An antibody Fv against a Bradyrhizobium DUF6894 protein

The starting design was an antibody Fv that sat across two neighbouring surfaces of a DUF6894 domain-containing protein from Bradyrhizobium sp. Its heavy chain faced an acidic loop, and its light chain lay along a helix.

Target sequence: MPRYFFNVYHDRALIDDEGEELPDKHTAWKEATMTTGQMLQSMDGSFLPGTEWRLEVTDEFANPLYVIHVIAEKPR

Starting design: VH: EVQLQESGPGLVKPSETLSLTCTVSGFSVSSYLMSWVRQPPGKGLEWLGVMKRSGETEYNSVFKSRLTISKDNSKNQVSLKLSSVTAADTAVYYCARVRSNRRAIDYWGQGTLVTVSS VL: DIVLTQSPDSLAVSLGERATINCRASESLLKNYLIYLHWFQQKPGQPPKLLIYRTSNRESGIPDRFSGSGSRTDFTLTISSLQAEDVAVYYCHQSRSTPWTFGGGTKVEIK

Backbone model:
């Protein structure tokens, strides 16, 4: 069963050194989206406009499979 | 199909060592965190410890002086030893698989009752 | 050690009605922006079975009537329409920090 890694980059890197065995990359994408939602909610306003947040899904060979970018902007 | 099966003596005398083996199939013990949890009859669940993929262990401090968790990747097994047992150690013992990134126990063995009695 | 307090200790609910189980943690279960509170179902003579992981994520194969919610210290498991096969003891569990701990359990019965 393939292993996927979920790395998060914001003000610092949260590197996933354990990974998780999932049946396929569709399942890994679903986990990435759920994790993104939960992490943004848990920031409780600490994700400030003018910054970005990124989650990267890789395979066991560190090849990137998916990237979720969340960018907050303050309009002029 | 993921399966975990505990095996070992069902009866252990006080002061002796309780020794259990968990044999797994459908996955490799080298790929997951493995945990032991026990449940005294009619009572709740009590976490004993976890074996990380690296081989590093973390034990519940209540049991740390008496507890050893080990694994054998070639036999696909995780083992539990609890020394100096008393009647308070009578419980159903479960081995469990833990998904590392989610830290969730996703599969449990059927459990094995160990009775500590003279 | 993180203490998990479940309420009620037991609950009787009519078939098709809503069951609500609460779990309170003695300290926040947040770590690195994720909340490590899980729910298990245990039927008599069986091992626990994972229902919900990290507060609200339903495990594969778990019916839609099971849902989880909550924040940092206060959590809820909801069964929206109780079925006969849902009679069990339900446990909350935290894996934010060692020792990992379980709630005392909530027994759900048919009224």
């Amino acid at each position: 069963m393939p292993r996927y890694f979920f790395n998060v980059y914001h003000d610092r890197a949260l590197i996933d050194d354990e990974g998780e065995e999932l049946p396929d990359k569709h399942t890994a994408w679903k986990e990435a989206t759920m994790t993104t939602g939960q992490m943004l909610q848990s920031m409780d306003g600490s994700f400030l406009p003018g910054t970005e947040w990124r989650l990267e899904v890789t395979d066991e060979f560190a090849n990137p499979l998916y990237v979720i970018h969340v960018i907050a902007e303050k309009p002029r | 199909e993921v399966q975990l099966q505990e095996s070992g003596p069902g009866l252990v005398k006080p002061s002796e060592t309780l020794s259990l083996t968990c044999t797994v199939s459908g996955f490799s013990v080298s790929s997951y965190l493995m945990s032991w949890v026990r449940q005294p009859p009619g009572k709740g669940l009590e976490w004993l410890g976890v074996m990380k993929r690296s081989g590093e262990t973390e034990y519940n401090s209540v049991f740390k002086s008496r507890l050893t968790i080990s694994k054998d990747n070639s036999k696909n097994q995780v083992s539990l030893k609890l020394s100096s047992v008393t009647a308070a150690d009578t419980a159903v013992y479960y081995c469990a698989r833990v998904r590392s990134n989610r830290r969730a126990i996703d599969y449990w063995g059927q459990g094995t009752l160990v009775t500590v009695s003279s | 050690d993180i203490v998990l307090t479940q309420s009620p200790d037991s609950l009787a609910v009519s078939l098709g009605e809503r069951a609500t189980i609460n779990c309170r943690a003695s300290e926040s279960l947040l770590k690195n922006y994720l909340i490590y509170l899980h729910w298990f179902q245990q039927k008599p003579g069986q091992p626990p079975k994972l229902l919900i992981y990290r507060t609200s994520n339903r495990e594969s194969g778990i019916p839609d009537r099971f849902s989880g919610s909550g924040s940092r210290t206060d959590f809820t498991l909801t069964i929206s329409s109780l079925q006969a096969e849902d009679v069990a003891v339900y446990y909350c569990h935290q894996s934010r920090s060692t020792p990992w701990t379980f709630g005392g359990g909530t027994k759900v019965e048919i009224k």

Binder residues carry H: or L: for the heavy or light chain, target residues have no prefix, and numbering is sequential along each chain. All structures and binding outcomes here came from prediction, with nothing measured.

At the acidic loop, H:Ser31 and H:Tyr32 hydrogen-bonded to Glu21, H:Arg53 paired with Glu18, and H:Arg102 bridged Glu20 and the helix residue Glu31. Along the helix, L:Tyr33 and L:Leu34 covered Met39 and its neighbours, while L:Tyr53 and L:Arg54 made polar contacts spanning Glu31, Thr35 and Gln38.

The first mutant, H:R99Y with L:N32D, was predicted to bind more tightly than the starting design. H:Tyr99 rested against Glu20 as the arginine had, and added packing and a hydrogen bond at Glu31. L:Asp32 stayed against Leu14 and turned a hydrogen bond with Arg12 into a salt bridge. The CDR-H3 backbone also engaged Glu20, although H:Tyr32 let go of Glu21. Either replacement could have helped, and both went forward in the current lead.

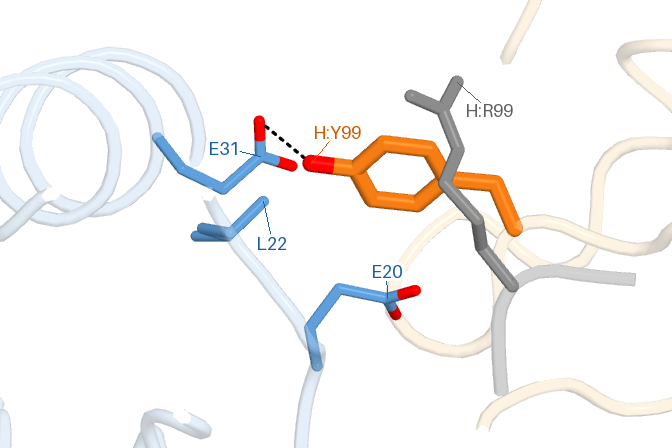
H:R99Y near Glu20, Leu22 and Glu31, with the old side chain gray, the new one orange and target residues blue. Each close-up shows one of several predicted models, with close polar atoms joined by dashes; the text goes by what most predictions agree on, which may be fewer bonds.

With H:N101F in place, the binder matched the current lead in predicted affinity. This CDR-H3 position kept its backbone hydrogen bond to Glu20, and the new ring settled against Phe6, Glu31 and Thr35. The added packing brought no clear benefit, for reasons the contacts did not reveal, and the replacement was not kept.

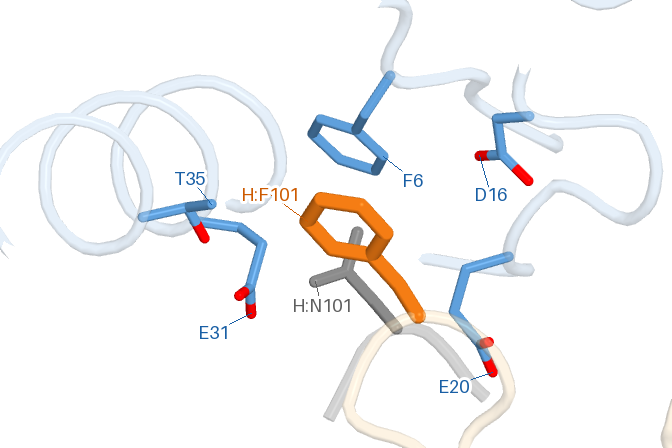
H:N101F with target Phe6, Asp16, Glu20, Glu31 and Thr35.

Incorporating H:N101F together with H:R102N was predicted to reduce affinity. The phenylalanine packed as before, but the shorter, neutral H:Asn102 scarcely reached Glu31, where the arginine had made a salt bridge. H:Tyr99 also lost its hold on Glu31. Poorer pairing of that carboxylate was a plausible cause, and the current lead stood.

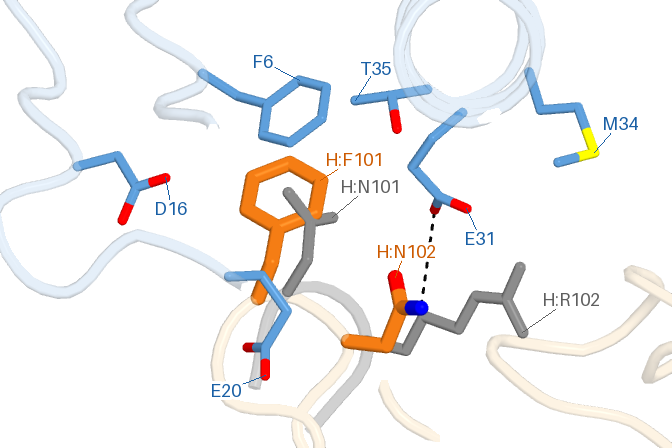
H:N101F and H:R102N among target residues including Phe6, Glu20, Glu31 and Thr35.

Given H:R102N and L:I35L, modelled binding dropped below that of the current lead. Again the salt bridge to Glu31 disappeared, along with the contacts H:Tyr99 made there. In CDR-L1, leucine only brushed Ser42, just as isoleucine had, so the heavy-chain change looked the likelier source of the loss. The pair was set aside.

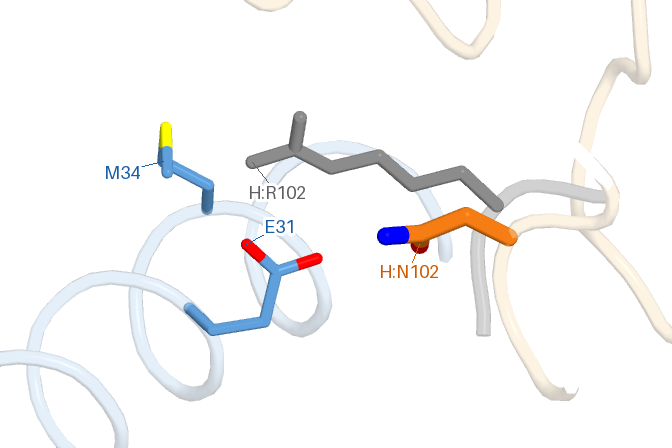
H:R102N beside target Glu31 and Met34.

The mutant combining H:L33H, H:N101F, H:R102N and L:I35L was computed to be affinity-enhancing. H:His33 gave up most of the leucine's contact with Glu18. H:Phe101 now lay against Phe6, Asp16, Glu20 and Thr35 and made a main-chain hydrogen bond with Gly19. In place of the arginine's salt bridge, H:Asn102 hydrogen-bonded to Glu31 and, through its backbone, to Glu20, while the backbone of L:Leu35 reached Gln38.

Three of these replacements had already appeared without benefit. Perhaps changing H:Leu33 let CDR-H3 seat differently, so that a short amide could reach its partners, but the histidine was never tested alone. All four were carried into the current lead.

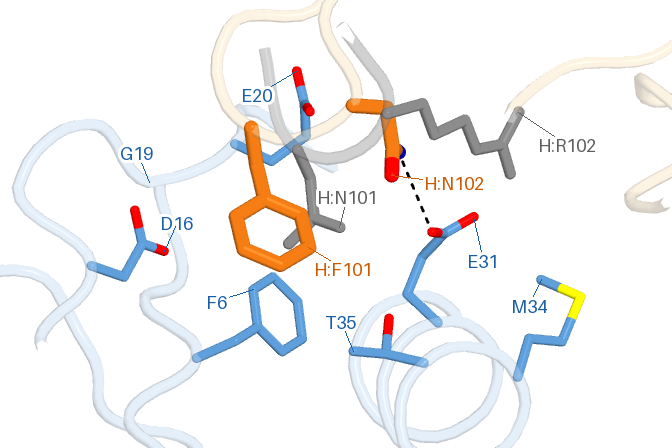
H:N101F and H:R102N with target residues including Phe6, Asp16, Gly19, Glu20 and Glu31.

For H:Y32G, H:H33N, H:R53V and H:N102W together, predicted binding strength was far lower than for the current lead. Glycine removed the tyrosine's contacts with Glu21, and valine lost the arginine's salt bridge to Glu18 without finding another partner. H:Asn33 did hydrogen-bond to Glu18, and H:Trp102 bonded to and leaned on Glu31, but the backbone links from H:102 to Glu20 and from H:Phe101 to Gly19 were gone. The hold on the acidic loop had apparently loosened at several points, and nothing was kept.

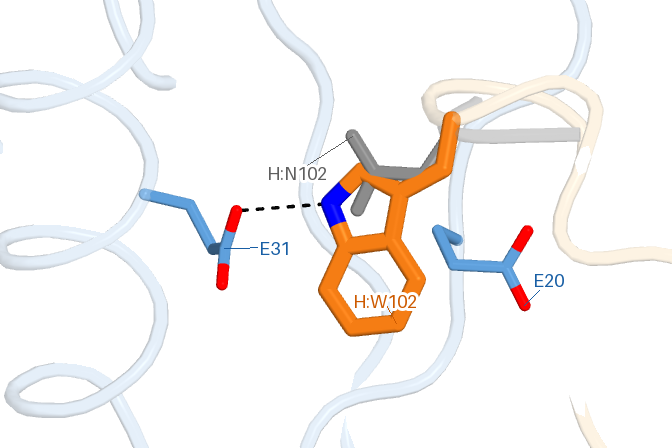
H:N102W beside target Glu20 and Glu31.

The H:F101I and L:Y53M mutant was expected to bind far less tightly than the current lead. Isoleucine still met Phe6 and Glu20, but lost Asp16, Thr35 and the Gly19 bond, suggesting that a branched side chain seated the loop less well than a flat ring. In the light-chain framework, methionine had no hydroxyl to offer Glu31 and made no lasting contact. The two costs could not be separated, and both replacements were dropped.

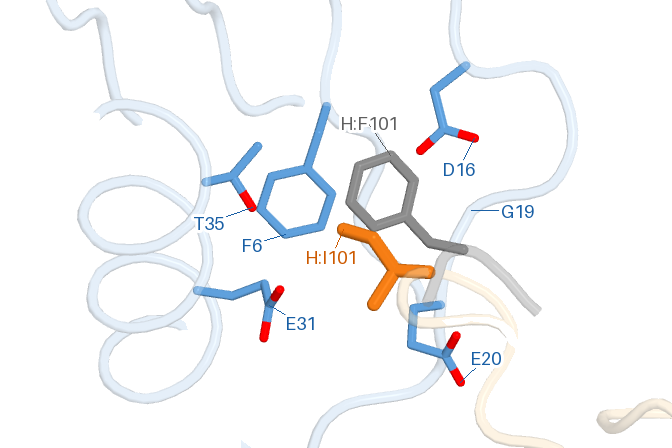
H:F101I among target residues including Phe6, Asp16, Gly19 and Glu20.

With L:D32E and L:R54G in place, the binder was predicted to underperform the current lead by a wide margin. No reliable bound arrangement emerged, so the new contacts were unknown. L:Asp32 had rested on Leu14, and L:Arg54 in CDR-L2 had hydrogen-bonded to Thr35 and Gln38. Removing the arginine side chain was chemically more drastic than lengthening the acid, though that only made it the likelier cause. Neither was retained.

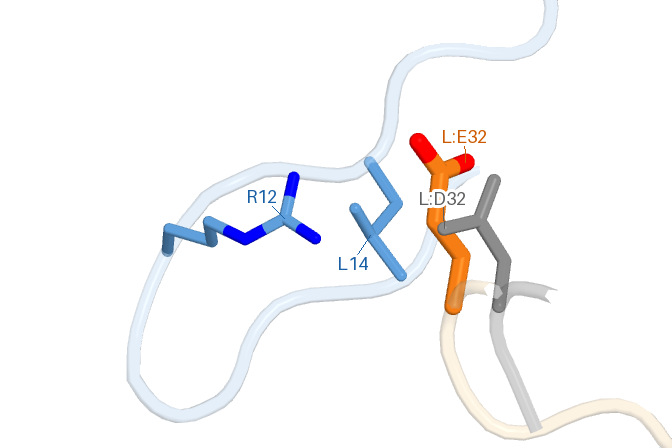
L:D32E beside target Arg12 and Leu14.

Incorporating H:S31E, H:F101Y, L:Y33R and L:R54N sharply reduced computed affinity, and this mutant too was discarded without a dependable placement on the target. The old contacts suggested several hazards. Glutamate put a negative charge where serine had bonded to Glu21, tyrosine added a hydroxyl to a closely packed ring, arginine brought charge to the hydrophobic patch of Leu14, Met39 and Met43, and asparagine shortened the reach toward Thr35 and Gln38.

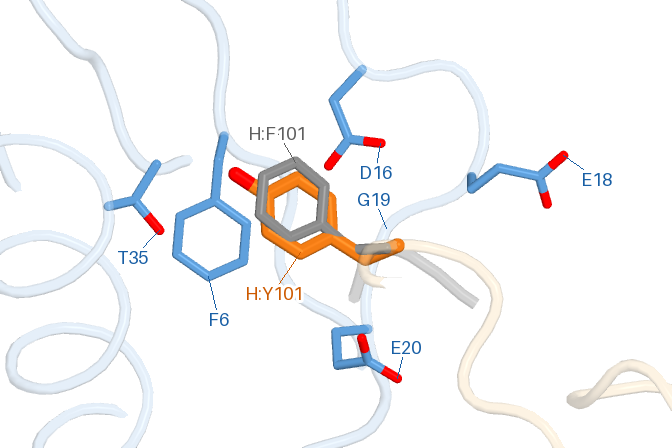
H:F101Y, laid onto the earlier design's pose, with target residues including Phe6, Asp16, Glu20 and Thr35.

Given H:S31A and H:Y99F, predicted binding fell, leaving the current lead unchanged. Each replacement removed a hydroxyl. H:Ala31 in CDR-H1 kept the backbone bond to Arg3 but could only rest against Glu21, where serine had hydrogen-bonded. H:Phe99 lay on Glu20 just as tyrosine had. The visible loss was therefore at H:31, although the pair did not isolate it.

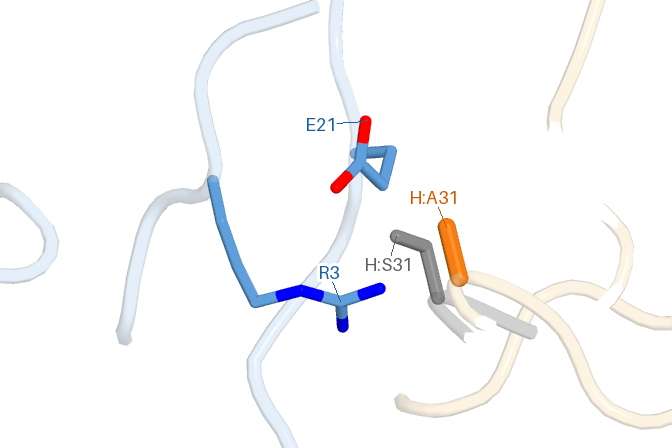
H:S31A beside target Arg3 and Glu21.

The mutant carrying H:Y99R and H:F101L came out as affinity-lowering in the prediction and was not kept. Arginine preserved the packing on Glu20. Leucine behaved much like the earlier isoleucine, touching Phe6, Glu20 and Glu31 while giving up Asp16, Thr35 and the Gly19 bond. Its neighbours H:Ser100 and H:Asn102 also lost hydrogen bonds, consistent with the phenyl ring helping to position this stretch of CDR-H3.

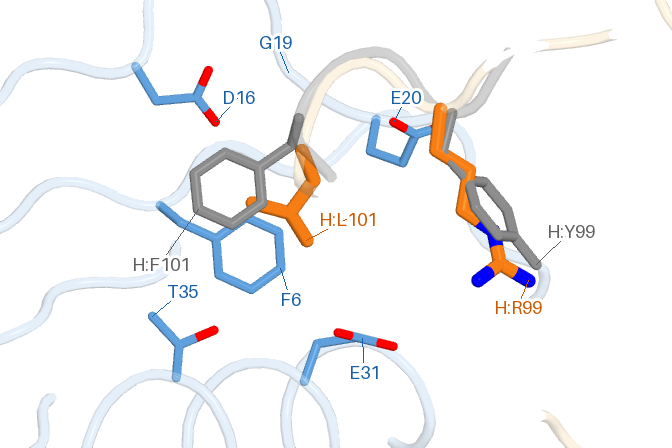
H:F101L and H:Y99R with target residues including Phe6, Gly19, Glu20 and Glu31.

For L:L34D alone, modelled binding strength was far lower than for the current lead, and no trustworthy complex was obtained. This CDR-L1 leucine had nestled against Gln38 and Met39. Aspartate would both forfeit that nonpolar contact and have to shed water to sit beside a methionine, which probably explained the size of the effect. The leucine stayed.

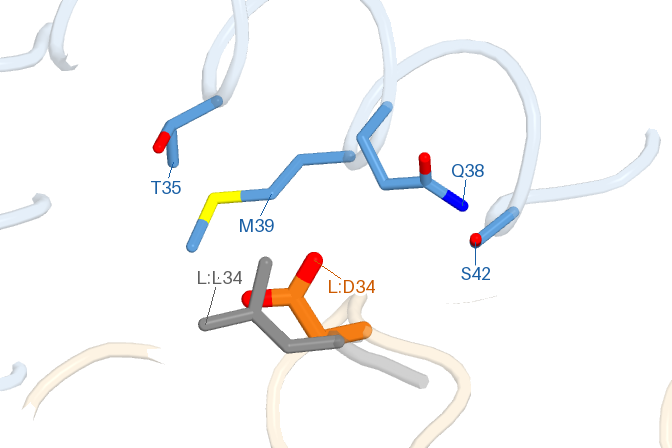
L:L34D with target Thr35, Gln38, Met39 and Ser42.

The H:Y32R mutant was predicted to bind more tightly than the current lead. The CDR-H1 tyrosine had offered Glu21 packing and a neutral hydrogen bond, whereas arginine formed a salt bridge with it. No other contact changed, so charge complementarity with the acidic loop was the natural reading. This mutant became the current lead.

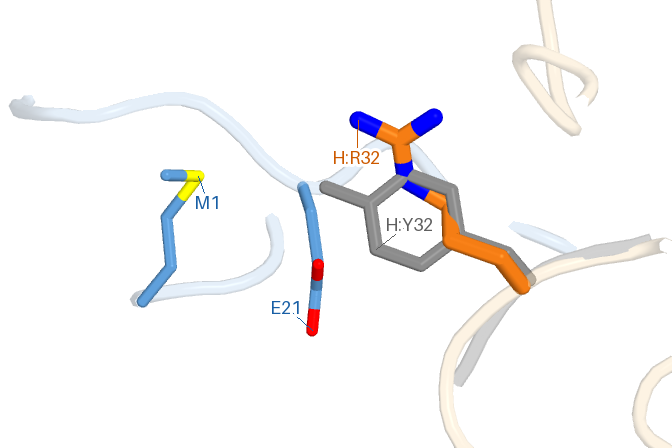
H:Y32R beside target Met1 and Glu21.

With L:D32N and L:L35I in place, both returns to the starting residues, the binder was expected to match the current lead. Asparagine lost the salt bridge to Arg12 but still lay on Leu14, and isoleucine kept the backbone bond to Gln38. Unless their effects cancelled, neither that charge pair nor the branching at L:35 mattered much in this background. The current lead kept L:Asp32 and L:Leu35.

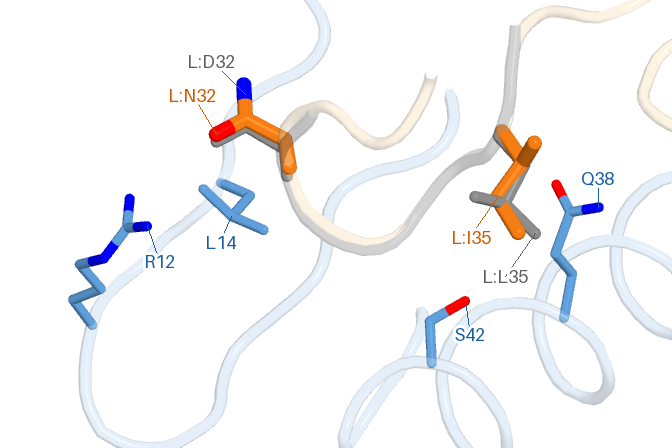
L:D32N and L:L35I with target Arg12, Leu14, Gln38 and Ser42.

Incorporating H:Y99R alone did not appreciably alter predicted affinity, and the tyrosine was retained. Either side chain lay against Glu20, and a closer approach of H:Arg32 to the similarly charged Arg3 carried no evident net cost. This tolerance pointed to H:F101L as the likelier cause of the earlier loss when those two were paired, although the background had since changed.

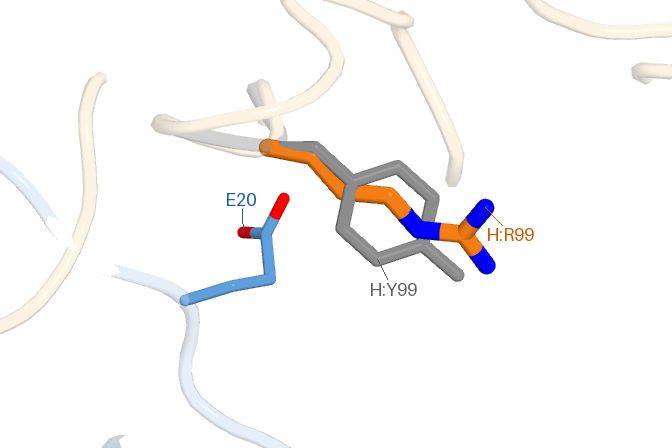
H:Y99R beside target Glu20.

Given L:Y33F, computed binding stayed level with the current lead. Phenylalanine covered Leu14, Met39, Ser42 and Met43 just as tyrosine had, and the hydrogen bond to Ser42 survived because it came from the backbone. The hydroxyl thus seemed dispensable, but with no gain the replacement was not adopted.

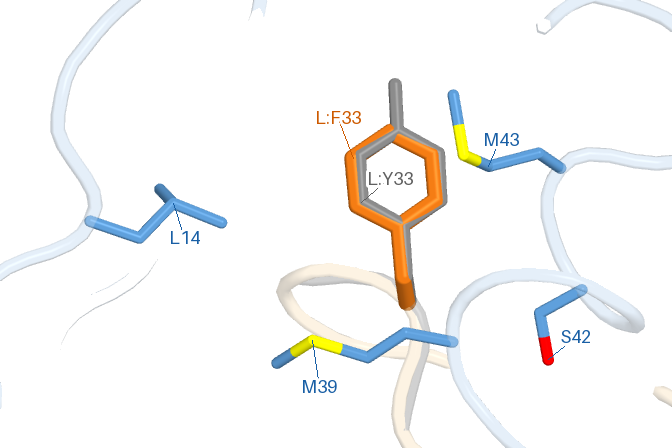
L:Y33F with target Leu14, Met39, Ser42 and Met43.

The mutant combining H:H33Y, H:R53F, L:L30V and L:N57I was predicted to be strongly affinity-lowering. H:Tyr33 gained packing and a hydrogen bond at Glu18, but H:Phe53, though lying against Arg3 and Glu18, lost the arginine's salt bridge and hydrogen bond to the latter. H:Ser100 and H:Phe101 also lost hydrogen bonds to the target. The light chain changed little, with L:Val30 giving up a glancing contact with Ser42 and L:Ile57 staying on Met34. The damage probably lay in the heavy chain, and none of the four was kept.

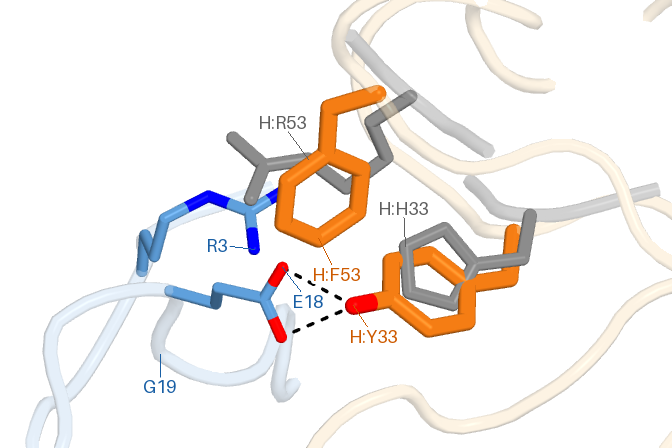
H:R53F and H:H33Y with target Arg3, Glu18 and Gly19.

The best design overall was the one completed by H:Y32R, which also carried H:L33H, H:R99Y, H:N101F, H:R102N, L:N32D and L:I35L. It had a confidently modelled interface and was predicted to bind far better than the start.

Final design: VH: EVQLQESGPGLVKPSETLSLTCTVSGFSVSSRHMSWVRQPPGKGLEWLGVMKRSGETEYNSVFKSRLTISKDNSKNQVSLKLSSVTAADTAVYYCARVYSFNRAIDYWGQGTLVTVSS VL: DIVLTQSPDSLAVSLGERATINCRASESLLKDYLLYLHWFQQKPGQPPKLLIYRTSNRESGIPDRFSGSGSRTDFTLTISSLQAEDVAVYYCHQSRSTPWTFGGGTKVEIK

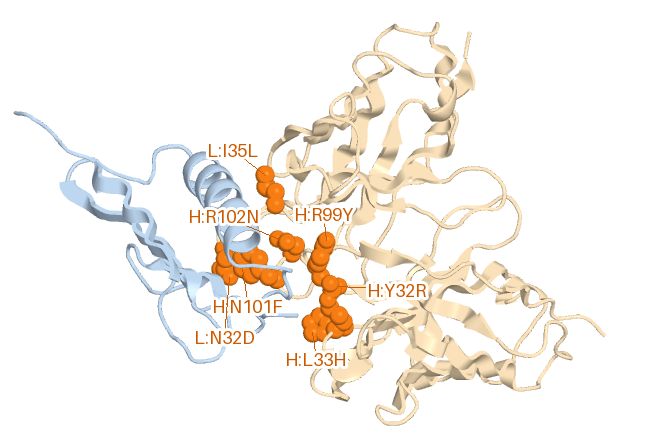
The whole final complex, with the target pale blue, the binder pale orange and side chains that differ from the start as orange spheres.

At the acidic loop, the predictions favored hydrogen-bond donors and well-placed positive charge: H:Ser31 and H:Arg32 for Glu21, and H:Arg53 for Glu18. In CDR-H3, fit seemed to matter more than charge, with H:Ser100, an aromatic H:Phe101 and a small polar H:Asn102 holding the backbone against Gly19 and Glu20. The latter two paid off only in the combination that included H:His33 and L:Leu35. Along the helix, the favored pattern was an aromatic ring at L:33 and a hydrophobic L:Leu34 over Met39, with L:Tyr53 bonding to Glu31 and L:Arg54 to Thr35 and Gln38. H:99, L:32 and L:35 ultimately tolerated their starting residues.

The clearest thing to avoid was an acid at L:34. With less certainty, because they came in combinations, the predictions also disfavored aliphatic residues at H:101, nonpolar replacements for H:Arg53 or L:Tyr53, loss of the H:Ser31 hydroxyl, and shortening of L:Arg54.